# Nanobody side chains at an acidic, partly nonpolar site on a DUF6894 protein

This site on the DUF6894 domain-containing protein of Tianweitania sediminis mixes nonpolar strand and helix side chains with many carboxylates. A nanobody has to cover the former without burying the latter unpaired. All structures and binding outcomes here come from computer prediction, with no laboratory measurement.

Target: MPRYFFHIDDGAHLPDHEGHDLPSLKAAQAEALRSAGSILRDADHLIFDLASSWQMAVTDESHRLLFTLRFNADVPSGSIIFRPT

Starting nanobody: QVQLQESGGGLVQAGGSLRLSCAASGSILFMLKMDWDRQAPGKQRELVATITMGGRTEYADSVKGRFTISRDNAKNTVYLQMNSLKPEDTAVYYCNALILGHESPAERYWGQGTQVTVSS

Numbering runs sequentially along each chain, without an antibody scheme. Changed positions belong to the binder, and their contact partners to the target. Each design is built on, and compared with, the best so far, called the working design.

## T52R + E103G

This pair is favored by the calculation. In CDR2, T52 has no steady partner, whereas R52 forms a salt bridge with target D44 and rests against L46. In CDR3, G103 gives up glutamate's contacts with H20 but keeps the backbone hydrogen bond to E31. Both changes make the binder more positive, which plausibly suits an acidic site. Both enter the working design.

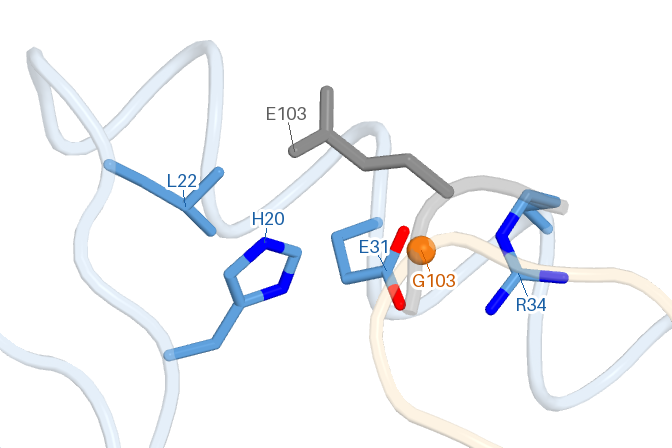
E103G near target H20, E31 and R34, with the old side chain gray, the new one orange and target residues blue. In every panel, a dashed line is a polar contact in that particular model; some don't hold up in repeat predictions, and the text doesn't count them.

## L32W + M53Y

These changes are predicted to be severely damaging. L32 in CDR1 normally lies against target I39 and D42, and M53 against I39 and W54. Two large rings may crowd that shared surface, but the variant has no reliable pose to inspect.

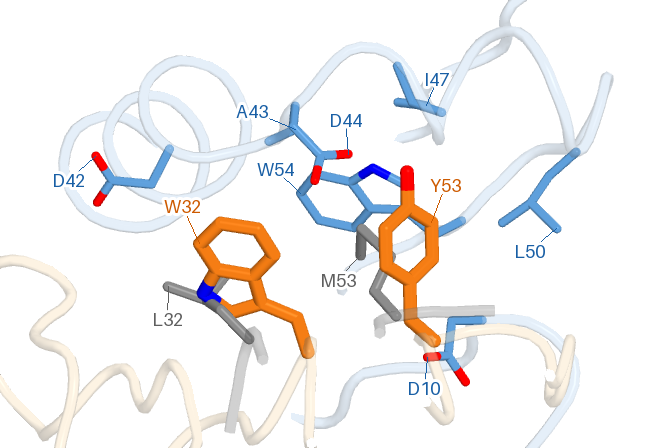
L32W + M53Y with target D10, D42, D44 and W54.

## L32F + E58N

The result is a poorer predicted binder, with an uncertain placement. E58 only grazes target L46, so disturbing leucine's fit against I39 and D42 seems the likelier cause.

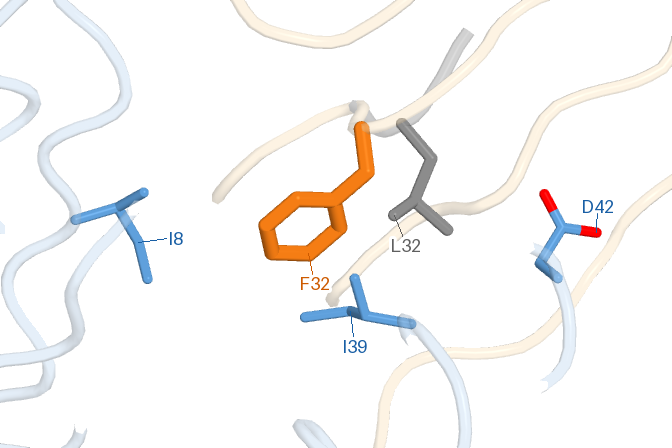
L32F beside target I8, I39 and D42.

## L32F + S104E

The calculation strongly disfavors this combination and settles on no pose. S104 binds target R34 through its backbone, which glutamate could also do, so suspicion falls on the recurring phenylalanine.

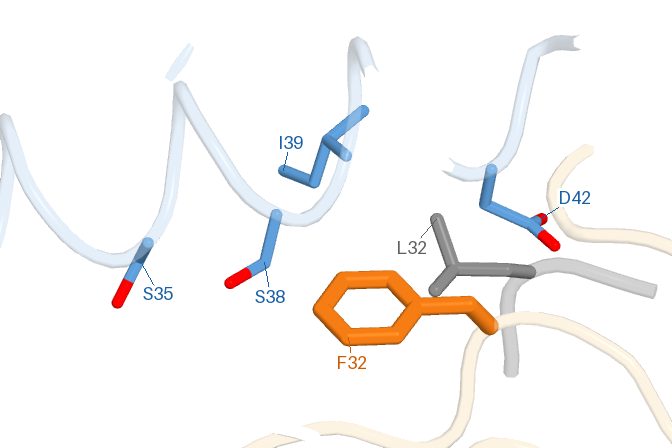
L32F with target S35, S38, I39 and D42.

## L29Y + L32F

This is a much poorer predicted binder, again without a dependable pose. It replaces two CDR1 leucines, including L29 against target F6, I8 and D16. L32F has now fared badly with three different companions, which implicates it without isolating it.

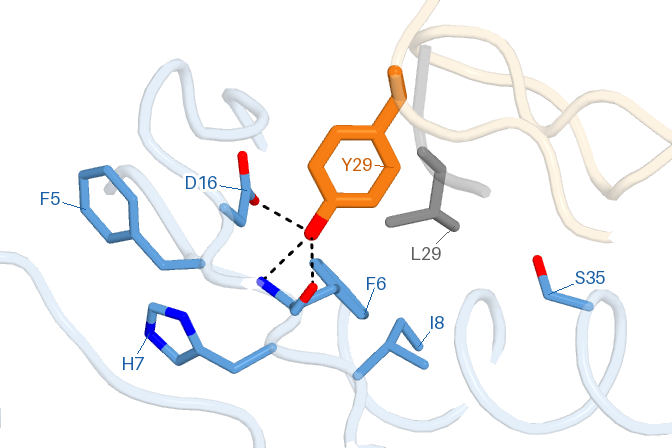
L29Y near target F6, I8 and D16.

## I28S + G101E

The pair is predicted to be very damaging, and its placement is unresolved. I28 hardly reaches target E18, while G101 makes a backbone hydrogen bond to R34. Added negative charge near an acidic surface is one possible cause.

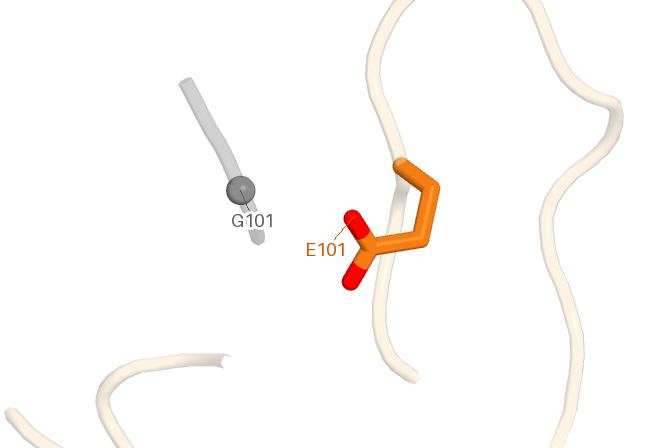
G101E laid onto the earlier design's pose, with no target residue close enough to draw.

## H102P + E107Q

This design is disfavored by the calculation. H102 hydrogen-bonds to target D16 and nestles against D16, E18, G19 and H20. Proline cannot donate that bond and only brushes the target, and the pose shifts. Position 107 has no steady contact either way, making the lost histidine the likelier explanation.

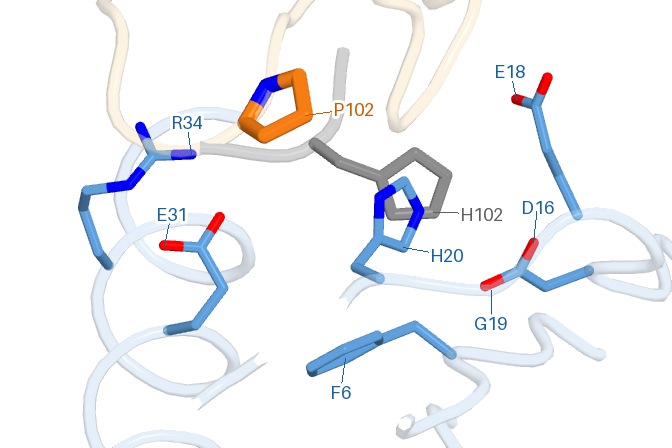
H102P with target D16, E18, G19 and H20.

## L29E + R52H

Predicted binding falls sharply, and no trustworthy pose emerges. Glutamate brings charge to a position facing target F6, I8 and the acidic D16. Histidine, shorter than arginine and mostly neutral, is unlikely to preserve the D44 salt bridge.

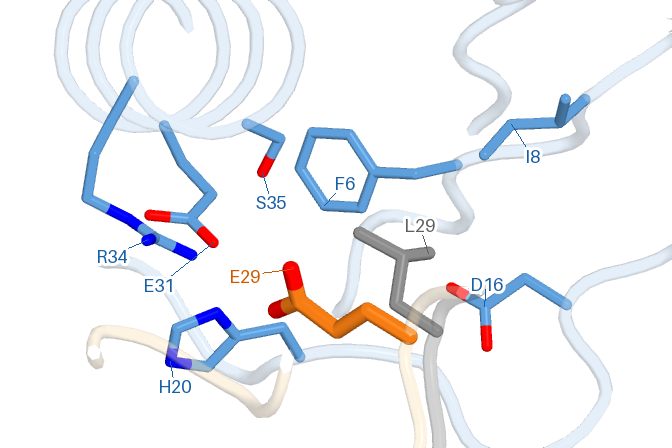
L29E laid onto the earlier design's pose, near target F6, I8 and D16.

## L32V + G103F

The calculation heavily disfavors these changes and cannot place the binder reliably. Valine shortens the side chain meeting target I39 and D42, while phenylalanine adds bulk where the backbone binds E31. Either could be responsible.

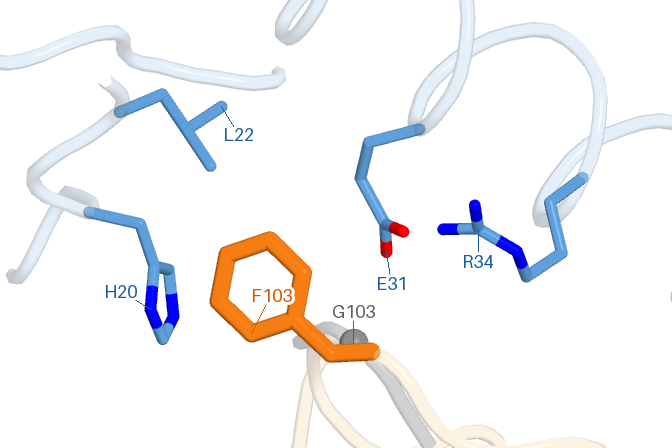
G103F near target H20, L22, E31 and R34.

## L32K + G101H

This pair is predicted to be tolerated, scarcely altering the outcome. K32 exchanges leucine's I39 contact for hydrogen bonds to target S38 and a salt bridge with D42, while H101 keeps the backbone bond to R34. Nonpolar contacts lost by binder L29 and M53 may offset the polar gains. The working design stands.

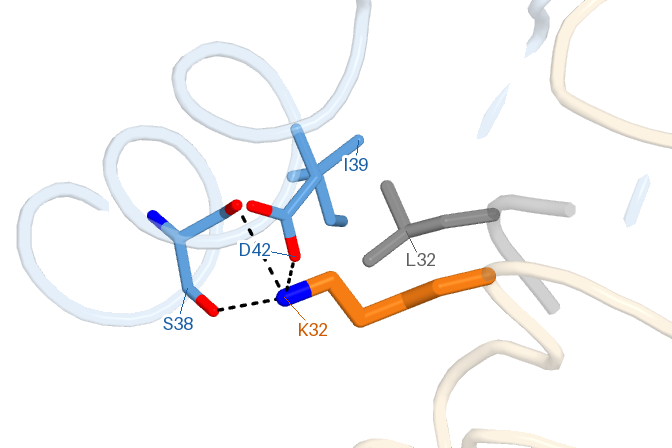
L32K with target S38, I39 and D42.

## L29Y + G101R

Together these give a better predicted binder. Y29 retains leucine's contacts with target F6 and D16, loses I8, and adds a hydrogen bond to the F6 backbone. R101 loses the bond to R34, so any benefit from it may be general charge attraction. Both are carried forward, and tyrosine's earlier poor showing now points further toward L32F.

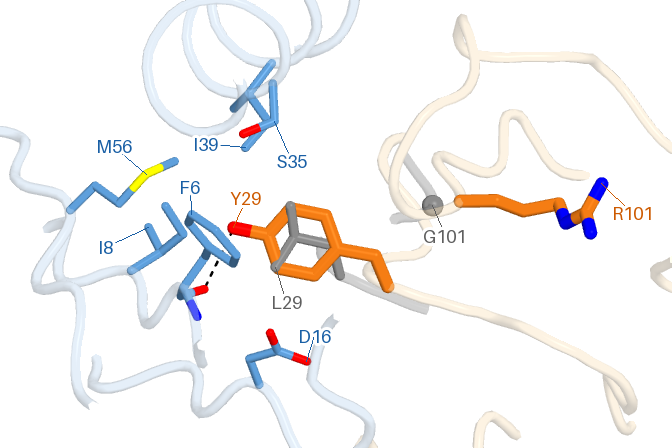
L29Y + G101R with target F6, I8, D16 and S35.

## L32P + L100F

The design is disfavored by the calculation. P32 touches target A43 just as leucine now does, and F100 keeps leucine's partners, S38 and I39. These contacts do not explain the decline, though proline may strain CDR1, and binder L98 loses D42.

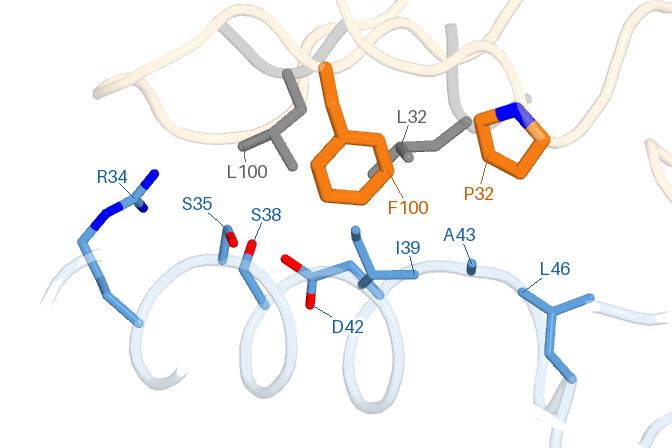
L32P + L100F with target S38, I39 and A43.

## Y29F + H102K

These changes are predicted to be highly damaging. Lacking the hydroxyl, F29 loses the hydrogen bond to target F6. K102 abandons F6, D16, G19 and H20 for D21, L22 and E31. Neither residue now touches D16, suggesting that the new contacts cannot replace the old arrangement.

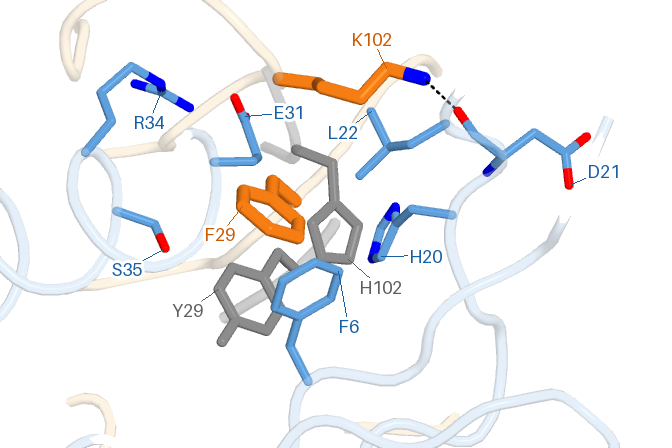
Y29F + H102K with target F6, H20, D21 and E31.

## F30W + G103I

This is a far poorer predicted binder. W30 keeps target I8 and L14 but trades P15 for D16. I103 loses the backbone bond to E31, and binder Y29 loses its bond to F6. Extra bulk in either loop may push these partners apart.

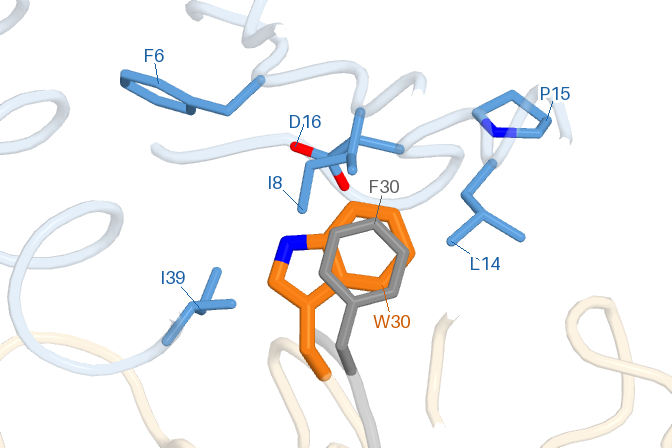
F30W beside target I8, L14, P15 and D16.

## G54F + L100Q

The calculation disfavors this pair. Glycine scarcely meets target D10, whereas F54 covers D10, I39 and W54. Q100 swaps leucine's packing for a hydrogen bond to S38. Binder F30 and M53 both lose L14, so the new ring may be displacing useful contacts.

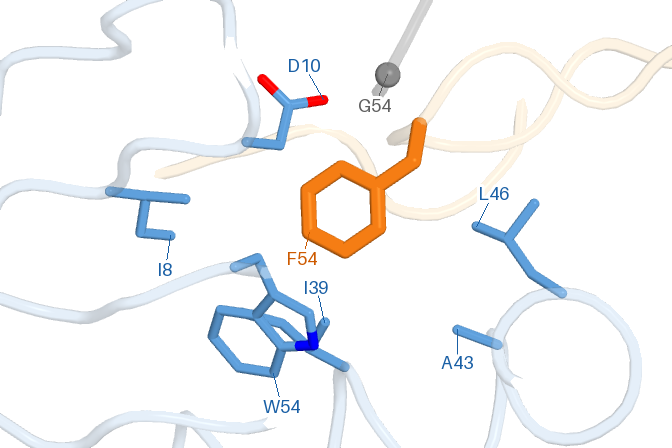
G54F with target D10, I39 and W54.

## F30L + L100Q

Predicted binding is essentially unchanged, and the working design stays. L30 keeps target I8 and takes up I39 in place of L14 and P15, while Q100 hydrogen-bonds to S35 and S38. Glutamine can evidently be accommodated here, which casts more suspicion on G54F in the preceding design.

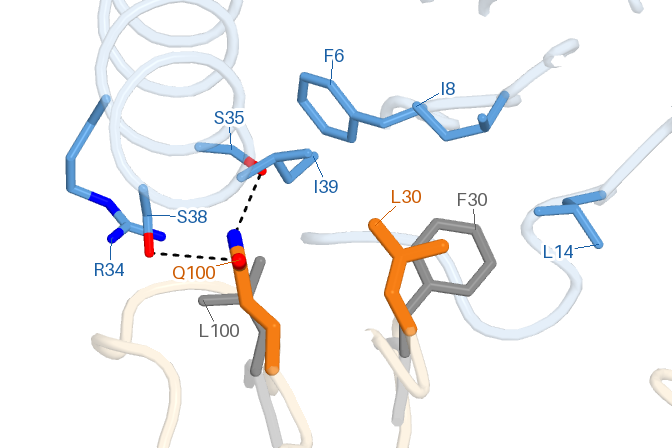
F30L + L100Q with target I8, S35, S38 and I39.

## I28P + R52Y

The outcome is a poorer predicted binder. Position 28 loses only a glancing contact with target E18. Y52 lies against L46 but cannot form arginine's salt bridge with D44, the more probable cost.

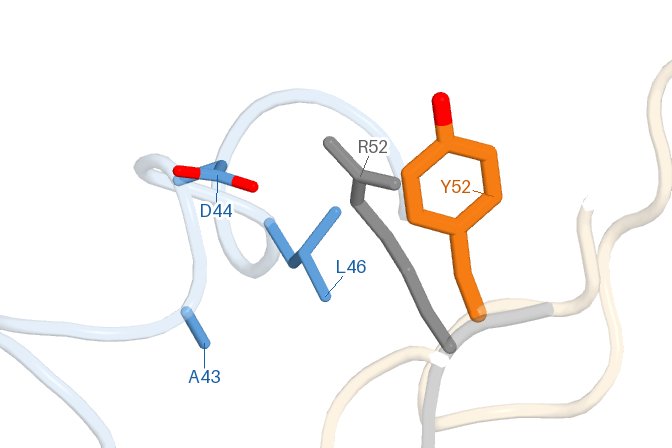
R52Y near target A43, D44 and L46.

## Y29H + G54Q

This combination is predicted to be tolerated, with no clear gain, and is not kept. Like tyrosine, H29 hydrogen-bonds to the target F6 backbone and touches F6 and D16. Q54 adds hydrogen bonds to target D10, S52 and S53, perhaps offset by binder M53 losing I8 and L14.

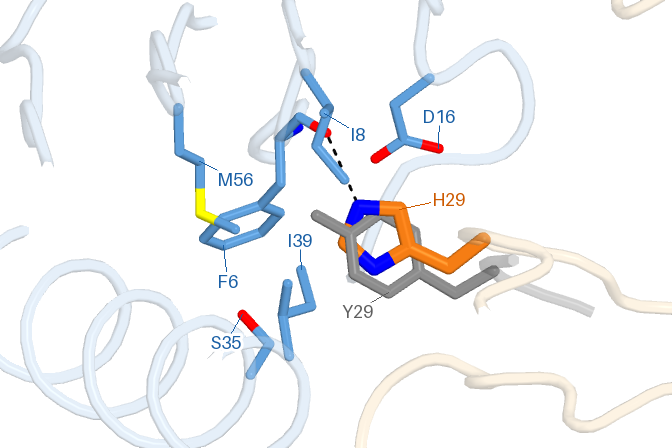
Y29H with target F6, I8 and D16.

## F30L + S104E

This pair is predicted to be advantageous and becomes the working design. L30 again leaves target L14 and P15 to lie against I8 and I39, and binder G54 gains a backbone bond to D10. E104 keeps serine's backbone bond to R34. Its charge might complement that arginine, although no salt bridge appears. Since F30L + L100Q was neutral, the gain may come from E104, from retaining L100, or both.

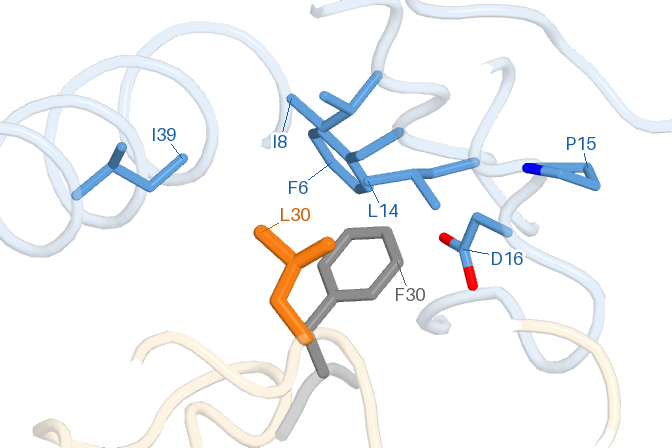
F30L with target I8, L14, P15 and I39.

## What the predictions favor

The best design overall carries L29Y + F30L + T52R + G101R + E103G + S104E. It is a much better predicted binder than the start, with a confidently modelled interface.

Final nanobody: QVQLQESGGGLVQAGGSLRLSCAASGSIYLMLKMDWDRQAPGKQRELVATIRMGGRTEYADSVKGRFTISRDNAKNTVYLQMNSLKPEDTAVYYCNALILRHGEPAERYWGQGTQVTVSS

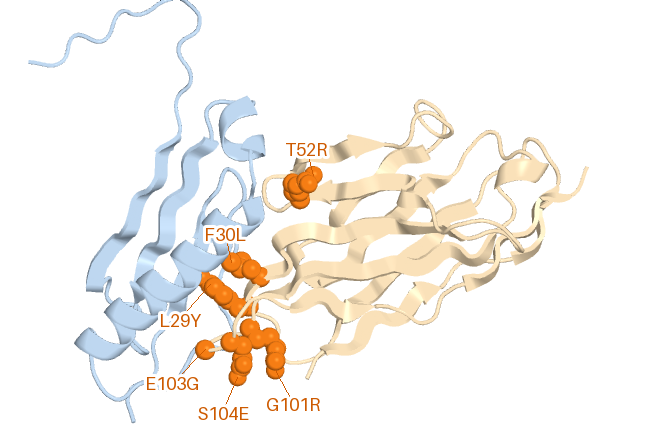
The final complex, with the target pale blue, the binder pale orange and side chains that differ from the start as orange spheres.

Changes came in pairs, so preferences at single positions are inferences. In CDR1, the predictions favor a hydrogen-bonding ring at 29, tyrosine or histidine, against target F6 and D16. Position 30 suits leucine or phenylalanine over I8. Position 32 suits leucine beside D42, with lysine tolerated.

In CDR2, they favor arginine at 52 for target D44, methionine at 53 over L14 and I39, and glycine or glutamine at 54 near D10.

In CDR3, they favor leucine at 100 against target S35 and S38, with glutamine tolerated, and histidine at 102 against the D16–H20 loop. Glycine at 103 and glutamate at 104 hold E31 and R34 through the backbone. Arginine suits 101 despite having no firm partner.

The predictions argue against large rings at 32, tryptophan at 30, phenylalanine at 54, bulky nonpolar residues at 103, glutamate at 29 or 101, and replacing binder R52 or H102. Added contacts alone are a poor guide, because a new side chain often comes with losses among its neighbors.